# Reading an antibody interface with UPF0223 protein FD02_GL001013

The starting design is an antibody Fv that sits against helices and an adjoining loop of its target, the UPF0223 protein FD02_GL001013 from Lactobacillales.

Target: MKPNYQYPLEPDWSTADMVAVTTFYSLVEDAYEKGVDRDNFLAAYRAFKQVVPDQMTEKRLGREFEQVSGYSLYHVVKAARAGAGQRIRLGGVRHD

Starting design: VH: EVQLVQSGAEVKKPGESLKISCKGSGYINLDDATGWVRQMPGKGLEWMGLIIMLFNLKEYSPSFQGQVTISADKSITTAYLQWSSLKASDTAMYYCARTDDDVDHSYASWGQGTLVTVSS VL: DIVMTQTPLSSPVTLGQPASISCRSSQSLVNTLGIQQLSWLQQRPGQPPRLLIYEASNRFSGVPDRFSGSGAGTDFTLKISRVEAEDVGVYYCMQMIKGPYTFGGGTKVEIK

The predicted pose of the binder on its target:
Amino acid sequence: MKPNYQYPLEPDWSTADMVAVTTFYSLVEDAYEKGVDRDNFLAAYRAFKQVVPDQMTEKRLGREFEQVSGYSLYHVVKAARAGAGQRIRLGGVRHD
Amino acid sequence: EVQLVQSGAEVKKPGESLKISCKGSGYINLDDATGWVRQMPGKGLEWMGLIIMLFNLKEYSPSFQGQVTISADKSITTAYLQWSSLKASDTAMYYCARTDDDVDHSYASWGQGTLVTVSS
Amino acid sequence: DIVMTQTPLSSPVTLGQPASISCRSSQSLVNTLGIQQLSWLQQRPGQPPRLLIYEASNRFSGVPDRFSGSGAGTDFTLKISRVEAEDVGVYYCMQMIKGPYTFGGGTKVEIK
């Protein structure tokens, strides 16, 4: 079973905005757990940035997400941008 | 700011092994990529592969897959390129290069190069 | 693999005159974030390459403003507005959108 934790979300986002953000978070999890397609990940990141264009807010949400998930959205985004391969796979969770 | 210092020139015979190094100094982010680029004498540039040290994530050009091994020691911010059995056709200049946080789609820093000469 | 084609192969230029180098890719270099993943490198005689232009048009730190990049998609241009003696060398375009990363064949700029 997947761990049950709450995604960091802002209460005043629209339904479409929440779908974009939660889709992005799920792909961050996939990058650690089973791998993710680079193009799909970057497209989801682009949609996330339309909701969260501000870098300070993105960093705060990233810290909150890492606190609950153990996954760094920053490292996955960096790997997607800096790597050459079609799939991104960073390895498993180090904490239970 | 970021500086890449490569190991010195090598003169080798076919069949010998070799490991060359690329040490980063300055503000080195382990999640940036370090790439290896070959330049054969009088020729252009060829991308060989990369490593992201933080994750030990390696990507090889198909032309070099199985021909070389890329590795790193992240505790000293050093990347390596190694051959188990050199050929005369490996004679070339080998450069390392790194992306950085602001320029992650380009090689912003380059090493001075390591000349490898393989001859009988 | 993405093929990068540079023209001309050689560009002899009178000192102080402009130079223009073309790079064409076999596939679009625009990523899913809308970024043109094309760079221009300079290699002076006997030296390692150095970055001039990233993301097609952004000058890298320390690069003189006589260097400019333009283009999008598959067609890109590097211009040197007034060639100086220190600009002698070989210029490469490089794509970093899709592995394996590939370079153009190079354009040699020399003073005539």
């Amino acid at each position: 079973m997947k761990p049950n934790y709450q995604y960091p979300l802002e209460p005043d986002w629209s339904t479409a905005d929440m779908v974009a953000v939660t889709t992005f978070y799920s792909l961050v999890e996939d990058a650690y757990e089973k791998g993710v397609d680079r193009d799909n990940f970057l497209a989801a990141y682009r949609a996330f940035k339309q909701v969260v264009p501000d870098q300070m807010t993105e960093k705060r949400l990233g810290r909150e997400f890492e606190q609950v998930s153990g996954y760094s959205l920053y490292h996955v985004v960096k790997a997607a941008r800096a790597g050459a391969g079609q799939r991104i796979r960073l390895g498993g969770v180090r904490h239970d | 700011e970021v500086q890449l210092v490569q190991s010195g020139a090598e003169v080798k015979k076919p069949g010998e092994s070799l490991k060359i190094s690329c040490k980063g100094s300055g503000y080195i982010n382990l999640d940036d990529a370090t790439g290896w680029v070959r330049q054969m004498p009088g020729k252009g540039l060829e991308w060989m592969g990369l490593i992201i040290m933080l994750f030990n994530l390696k990507e090889y050009s198909p032309s070099f897959q199985g021909q070389v091994t890329i590795s790193a020691d992240k505790s000293i911010t050093t990347a390596y390129l190694q051959w188990s059995s050199l050929k005369a056709s490996d004679t070339a200049m080998y450069y390392c290069a790194r992306t950085d946080d602001d320029v992650d789609h380009s090689y912003a820093s380059w090493g001075q190069g390591t000349l490898v000469t393989v001859s009988s | 693999d993405i093929v990068m084609t540079q023209t001309p192969l050689s560009s002899p230029v009178t000192l102080g005159q402009p130079a223009s180098i073309s790079c064409r890719s076999s596939q679009s270099l625009v990523n899913t974030l809308g970024i043109q993943q094309l760079s221009w490198l300079q290699q002076r005689p006997g030296q390692p390459p150095r970055l001039l232009i990233y993301e097609a048009s952004n000058r890298f730190s320390g690069v003189p403003d006589r260097f400019s990049g333009s283009g999008a998609g598959t067609d890109f241009t590097l211009k040197i507005s007034r060639v100086e003696a220190e600009d002698v060398g070989v210029y490469y375009c490089m794509q970093m959108i899709k592995g394996p990363y590939t370079f153009g064949g190079g354009t040699k700029v020399e003073i005539k």

All structures and binding outcomes here are computed predictions, with no laboratory measurement behind them. H: and L: mark the binder's heavy and light chains, and target residues have no prefix. Numbering runs sequentially along each chain, not by an antibody scheme.

The heavy chain meets the target's Lys78 and Arg81 with aspartates and covers His75 with hydrophobic side chains. The first light-chain loop rests on Leu42, Tyr45 and Arg46, and both chains surround the target loop from Gly83 to Gly85. Each variant is made from, and compared with, the working design, meaning the best so far.

## H:F55M

H:Phe55, in the second heavy-chain loop, lies against His75 and Leu90. Can a flexible methionine take its place?

The mutation is predicted to impair binding. The model finds no reliable pose, so a poorer fit to this patch is only an inference.

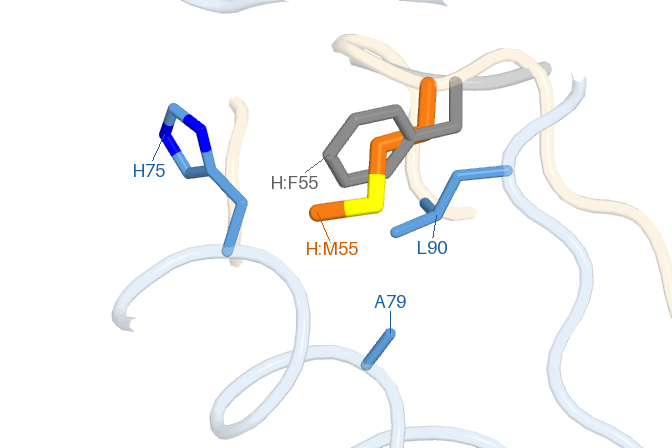
H:F55M beside His75, Ala79 and Leu90, with the old side chain gray, the new one orange and target residues blue. In every panel, a dashed line is a polar contact in that particular model; the text goes by what most predictions agree on, which may be fewer bonds.

## L:L33H

L:Leu33 rests on Leu42, Tyr45 and Arg46. What happens when it becomes histidine?

Predicted affinity falls sharply, and the binder's placement becomes uncertain. A polar, rigid ring probably suits these side chains' nonpolar surfaces less well than leucine does.

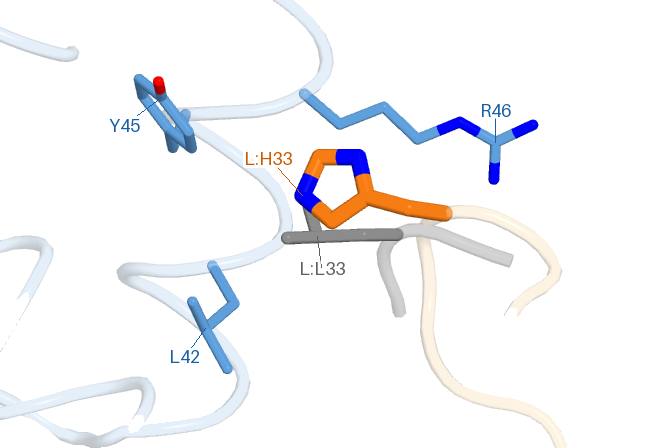
L:L33H beside the target's Leu42, Tyr45 and Arg46.

## H:H105Q/L:G99W

H:His105 leans on Arg81, while L:Gly99 shares a backbone-to-backbone hydrogen bond with Ala84. How do glutamine and tryptophan fare at these third-loop positions?

This variant is far less likely to bind, by the model, and has no dependable pose. Tryptophan may crowd the target loop, but the two effects cannot be separated.

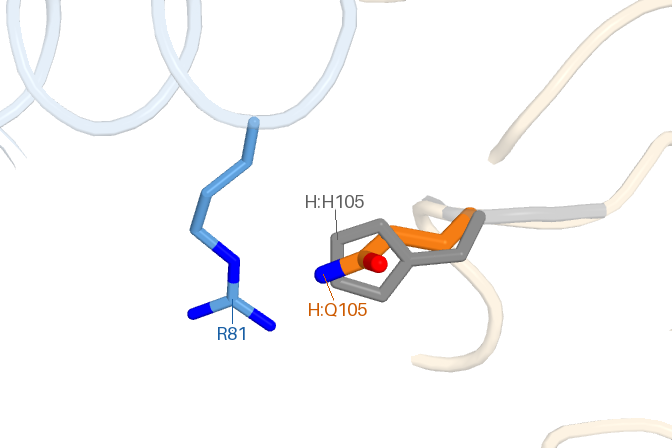
H:H105Q near the target's Arg81, with the variant laid onto the working design's pose.

## H:D32E

H:Asp32, in the first heavy-chain loop, forms a salt bridge with Lys78. Does it matter if glutamate supplies the charge?

The change is expected to hurt. No clear arrangement emerges, but the extra methylene may carry the carboxylate past the spot where it best meets the lysine.

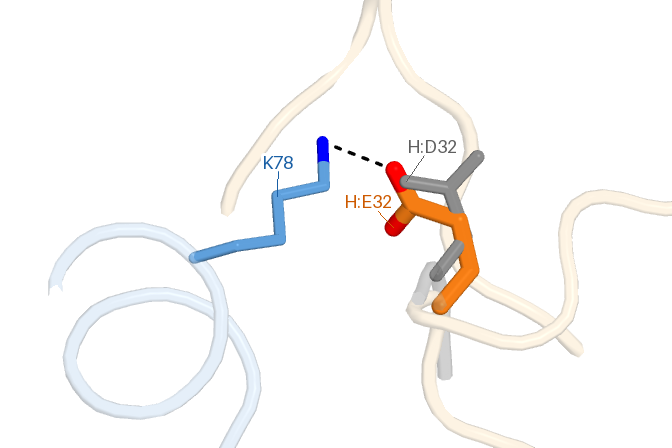
H:D32E beside the target's Lys78.

## H:L50E

H:Leu50 lies against Gly83 in the target loop. What does glutamate do here?

It is predicted to impair binding severely, leaving the complex unresolved. A plausible cause is the cost of burying a charge against glycine, which offers no countercharge.

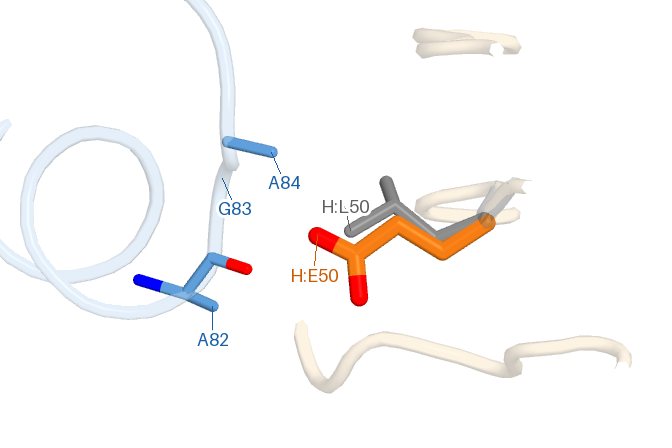
H:L50E near the target's Ala82, Gly83 and Ala84, laid onto the working design's pose.

## L:G99N

L:Gly99 holds Ala84 through its backbone alone. Is there room for an asparagine side chain?

Predicted affinity stays about level, and the working design keeps glycine. Asparagine touches Ala84 in place of the backbone bond. Elsewhere H:Glu59 meets Gly85, H:His105 bonds to the Arg81 backbone and L:Thr32 reaches Ala43, perhaps offsetting that loss.

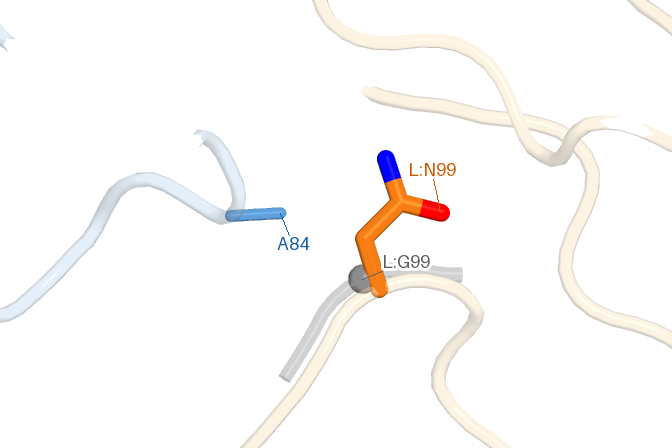
L:G99N beside the target's Ala84.

## H:D32N/H:D100H

H:Asp32 pairs with Lys78, which H:Asp100 only grazes. What follows when they become asparagine and histidine?

The modelled interface deteriorates, with no trustworthy pose to inspect. Removing two negative charges near a lysine probably weakens the attraction, although neither mutation is tested alone.

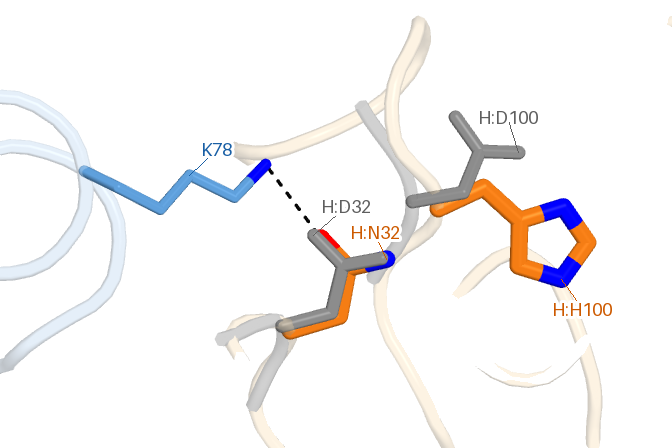
H:D32N/H:D100H around the target's Lys78.

## L:I97M

L:Ile97, in the third light-chain loop, scarcely reaches Arg38. Does unbranched methionine make a difference?

Predicted binding is essentially unchanged, so isoleucine stays. The methionine backbone hydrogen-bonds to Arg38 and L:Thr32 meets Ala43, but the new side chain finds no steady packing.

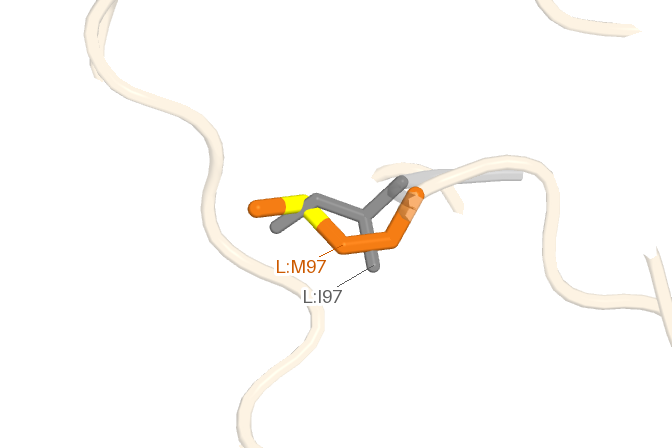
L:I97M, with no target residue close enough to be drawn.

## L:I97W

The same L:Ile97, at the fringe of Arg38, now becomes tryptophan. How does a broad aromatic ring fare?

The mutation is predicted to improve binding and joins the working design. L:Trp97 makes the backbone bond to Arg38 and also lies against Arg38 and Leu42, while L:Lys98 gains a salt bridge with Asp39. Since methionine makes that backbone bond too, the added packing and charge pair are the likelier explanation.

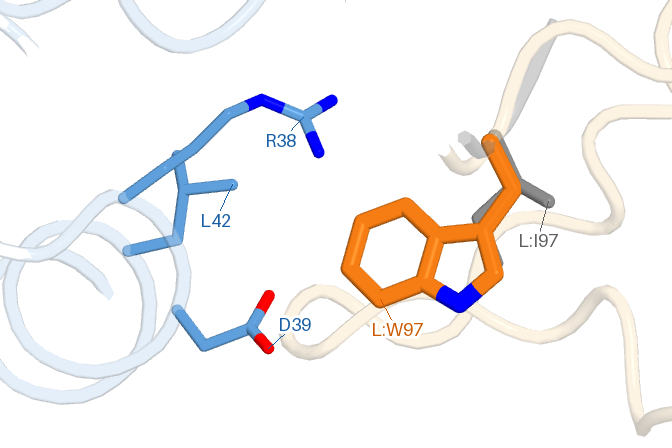
L:I97W beside the target's Arg38, Asp39 and Leu42.

## H:F55V

In the working design, H:Phe55 now contacts His75, Ala79 and Leu90. Will a compact valine serve?

By the model, this variant is much less likely to bind. It cannot be placed with confidence; valine may cover too little of the patch while its neighbours stay as they are.

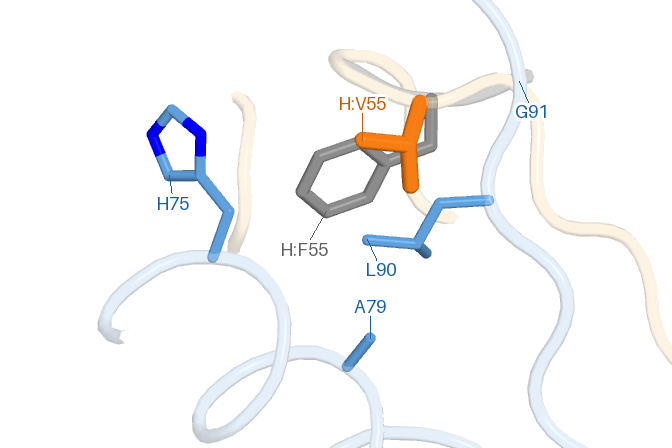
H:F55V among the target's His75, Ala79, Leu90 and Gly91.

## L:L33E/L:G99L

L:Leu33 sits against Tyr45 and Arg46, and L:Gly99 bonds to the Ala84 backbone. What comes of glutamate at the first and leucine at the second?

The pair is expected to hurt badly, and no settled pose results. Glutamate may lose nonpolar packing despite the nearby arginine, leucine may crowd the loop, or both.

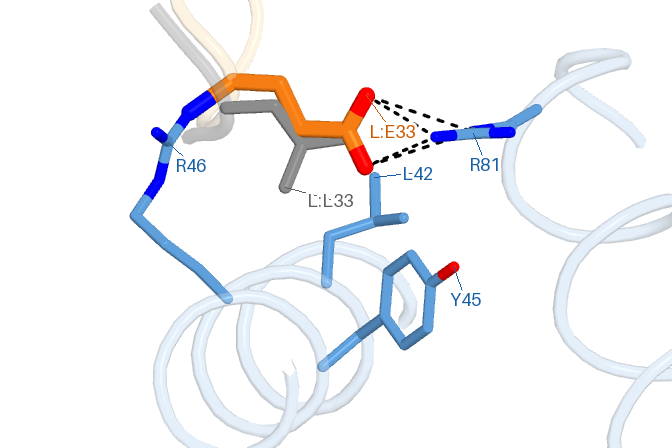
L:L33E beside the target's Leu42, Tyr45, Arg46 and Arg81.

## H:D31F/H:E59G

H:Asp31 touches Lys78, while H:Glu59 lies along Gly83 and Ala84 and hydrogen-bonds to the backbone of Ala84 and Gly85. What if these acids become phenylalanine and glycine?

Predicted affinity falls steeply, and the binding geometry is left in doubt. Glycine cannot replace glutamate's side-chain bonds, though the bulky phenylalanine may share the blame.

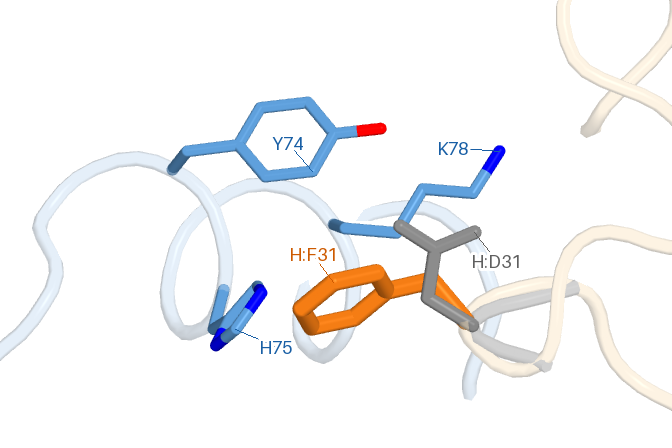
H:D31F near the target's Tyr74, His75 and Lys78, laid onto the working design's pose.

## L:Y101F

L:Tyr101 rests on Ala84 and hydrogen-bonds to the backbone of Gly83 and Ala84. What is the effect of phenylalanine, which lacks the hydroxyl?

The modelled interface improves, and the mutation is carried forward. The ring now lies against both residues without those bonds, and H:Asp31 gains a hydrogen bond to His75. Perhaps the hydroxyl's bonds do not repay the cost of removing it from water.

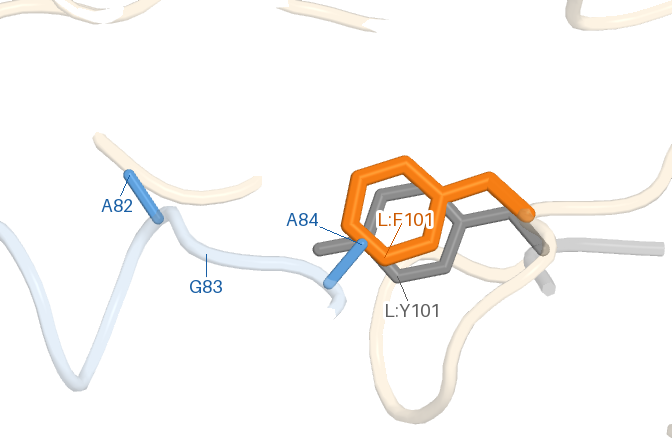
L:Y101F beside the target's Ala82, Gly83 and Ala84.

## L:Q37A

L:Gln37, in the first light-chain loop, just brushes Arg38 and Arg81. Does trimming it to alanine matter?

Predicted affinity rises, so the working design takes the alanine, which has no steady target contact itself. H:Leu50 meets Gly83, H:Asp101 meets Lys78 and H:His105 bonds to the Arg81 backbone, while packing lapses between H:Asp104 and Arg81 and between L:Phe101 and Gly83. The smaller residue may let the surrounding loops settle differently.

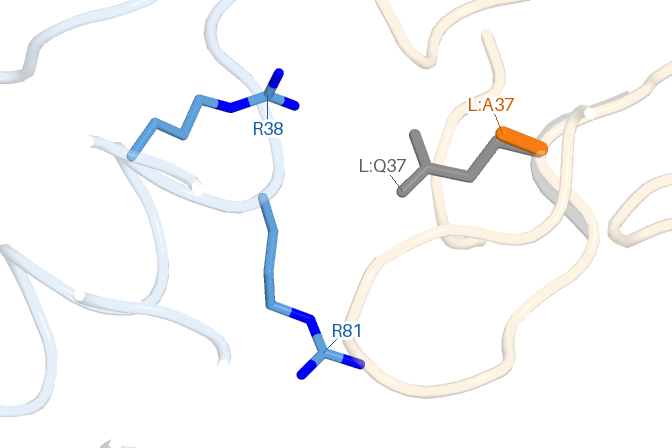
L:Q37A near the target's Arg38 and Arg81.

## L:G99I/L:F101V

L:Gly99 and L:Phe101 both engage Ala84, by a backbone bond and by packing. How do isoleucine and valine compare?

The modelled interface deteriorates greatly. L:Ile99 touches Gly83 and Gly85 but lacks the backbone bond, and L:Val101 makes no lasting contact. Although H:Glu59 gains packing with Gly85, H:Trp47 loses it with Ala84, H:Leu50 with Gly83 and H:Asp101 with Lys78. Together the mutations seem to unseat the target loop.

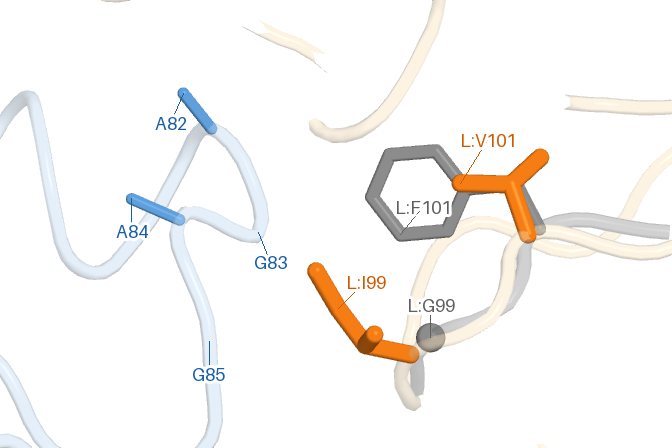
L:G99I/L:F101V along the target's Ala82, Gly83, Ala84 and Gly85.

## L:T32L/L:G99Q

L:Thr32 contacts Leu42 and Ala43 and bonds through its backbone to Arg46, while L:Gly99 holds Ala84. What do leucine and glutamine bring, respectively?

They are predicted to impair binding substantially. L:Leu32 keeps the Arg46 bond and lies against Asp39 and Leu42, while L:Gln99 bonds to the Gly83 backbone. L:Phe101 shifts from Ala84 to Gly83, and H:Trp47 and H:Leu50 lose their loop contacts. This again suggests a displaced loop, without isolating either mutation.

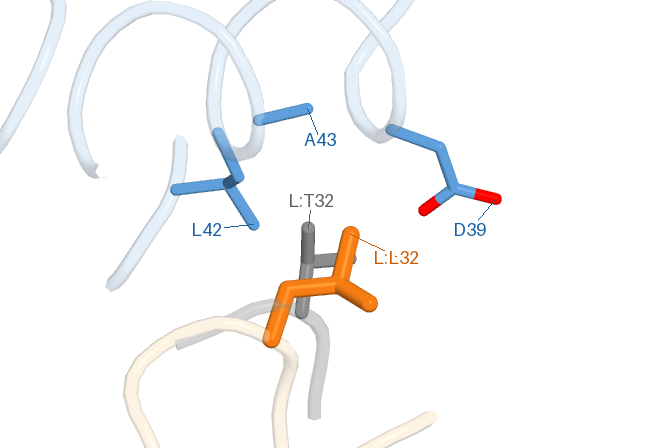
L:T32L beside the target's Asp39, Leu42 and Ala43.

## H:L54Q/H:F55V

H:Leu54 and H:Phe55 both touch His75, and the latter also reaches Leu90. What happens with glutamine and valine side by side?

The pair is expected to help and enters the working design. Both new residues keep those partners. H:Asn29 gains a hydrogen bond to Tyr74, H:Asp31 meets that ring and H:Asp104 lies against Arg81 again. In exchange, H:Asp31 loses a salt bridge with Lys78, and H:Asp101 loses its Tyr74 bond and Lys78 packing.

Valine alone is expected to hurt badly in an earlier background, so context evidently matters. Glutamine, the intervening light-chain mutations or both may account for the reversal.

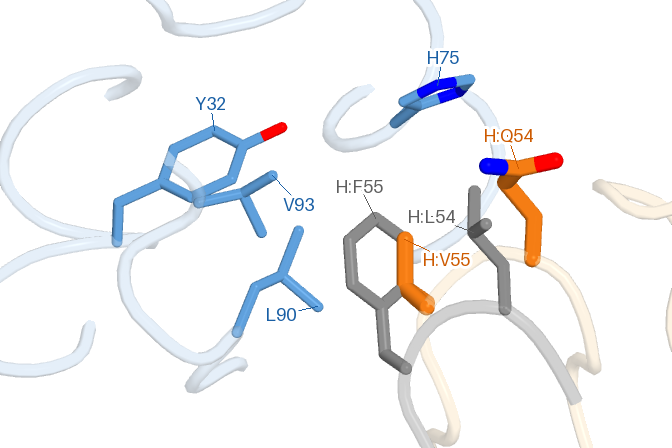
H:L54Q/H:F55V near the target's Tyr32, His75, Leu90 and Val93.

## L:I35D

L:Ile35, in the first light-chain loop, makes only glancing contact with Arg81. What does an aspartate do near that positive charge?

The variant is about as likely to bind, by the model, and is not kept. The aspartate finds no steady partner, suggesting that mere proximity is insufficient. L:Thr32 gains a hydrogen bond to Asp39, while L:Trp97 loses its packing there and H:His105 its bond to the Arg81 backbone.

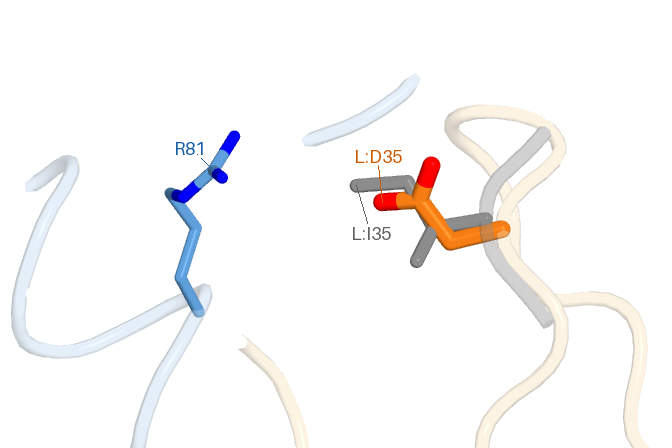
L:I35D near the target's Arg81.

## The resulting design

The best design overall carries H:L54Q/H:F55V and L:Q37A/L:I97W/L:Y101F. Its predicted binding is far better than that of the start, and its interface is modelled with confidence.

Final design: VH: EVQLVQSGAEVKKPGESLKISCKGSGYINLDDATGWVRQMPGKGLEWMGLIIMQVNLKEYSPSFQGQVTISADKSITTAYLQWSSLKASDTAMYYCARTDDDVDHSYASWGQGTLVTVSS VL: DIVMTQTPLSSPVTLGQPASISCRSSQSLVNTLGIQALSWLQQRPGQPPRLLIYEASNRFSGVPDRFSGSGAGTDFTLKISRVEAEDVGVYYCMQMWKGPFTFGGGTKVEIK

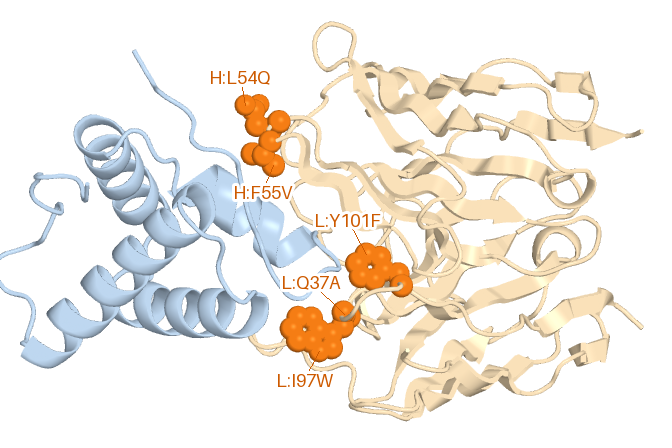
The whole final complex, with the target pale blue, the binder pale orange and side chains that differ from the start as orange spheres.

## What this target wants from a binder

The predictions favor a close, largely nonpolar seat for Gly83 and Ala84, built from framework H:Trp47, H:Leu50 and L:Phe101, with H:Glu59 and L:Gly99 bonding to the loop's backbone. They disfavor glutamate at H:50. Asparagine is tolerated at L:99, whereas every variant with a bulkier residue there fares much worse, though always alongside a second mutation.

At Lys78 and Arg81, the model favors well-placed short acids, with H:Asp32 and H:Asp104 forming the salt bridges. Lengthening H:Asp32 is expected to hurt, and an extra acid at L:35 adds nothing evident. Along the helix from Arg38 to Arg46, it prefers tryptophan at L:97, with L:Lys98 paired to Asp39, nonpolar leucine over histidine at L:33, and a small residue at nearby L:37.

The His75 and Leu90 patch takes a hydrophobic side chain at H:55, but the preferred size depends on the rest of the binder. The predictions support valine there only in the company of H:Gln54 and the final light chain, so it should not be borrowed on its own.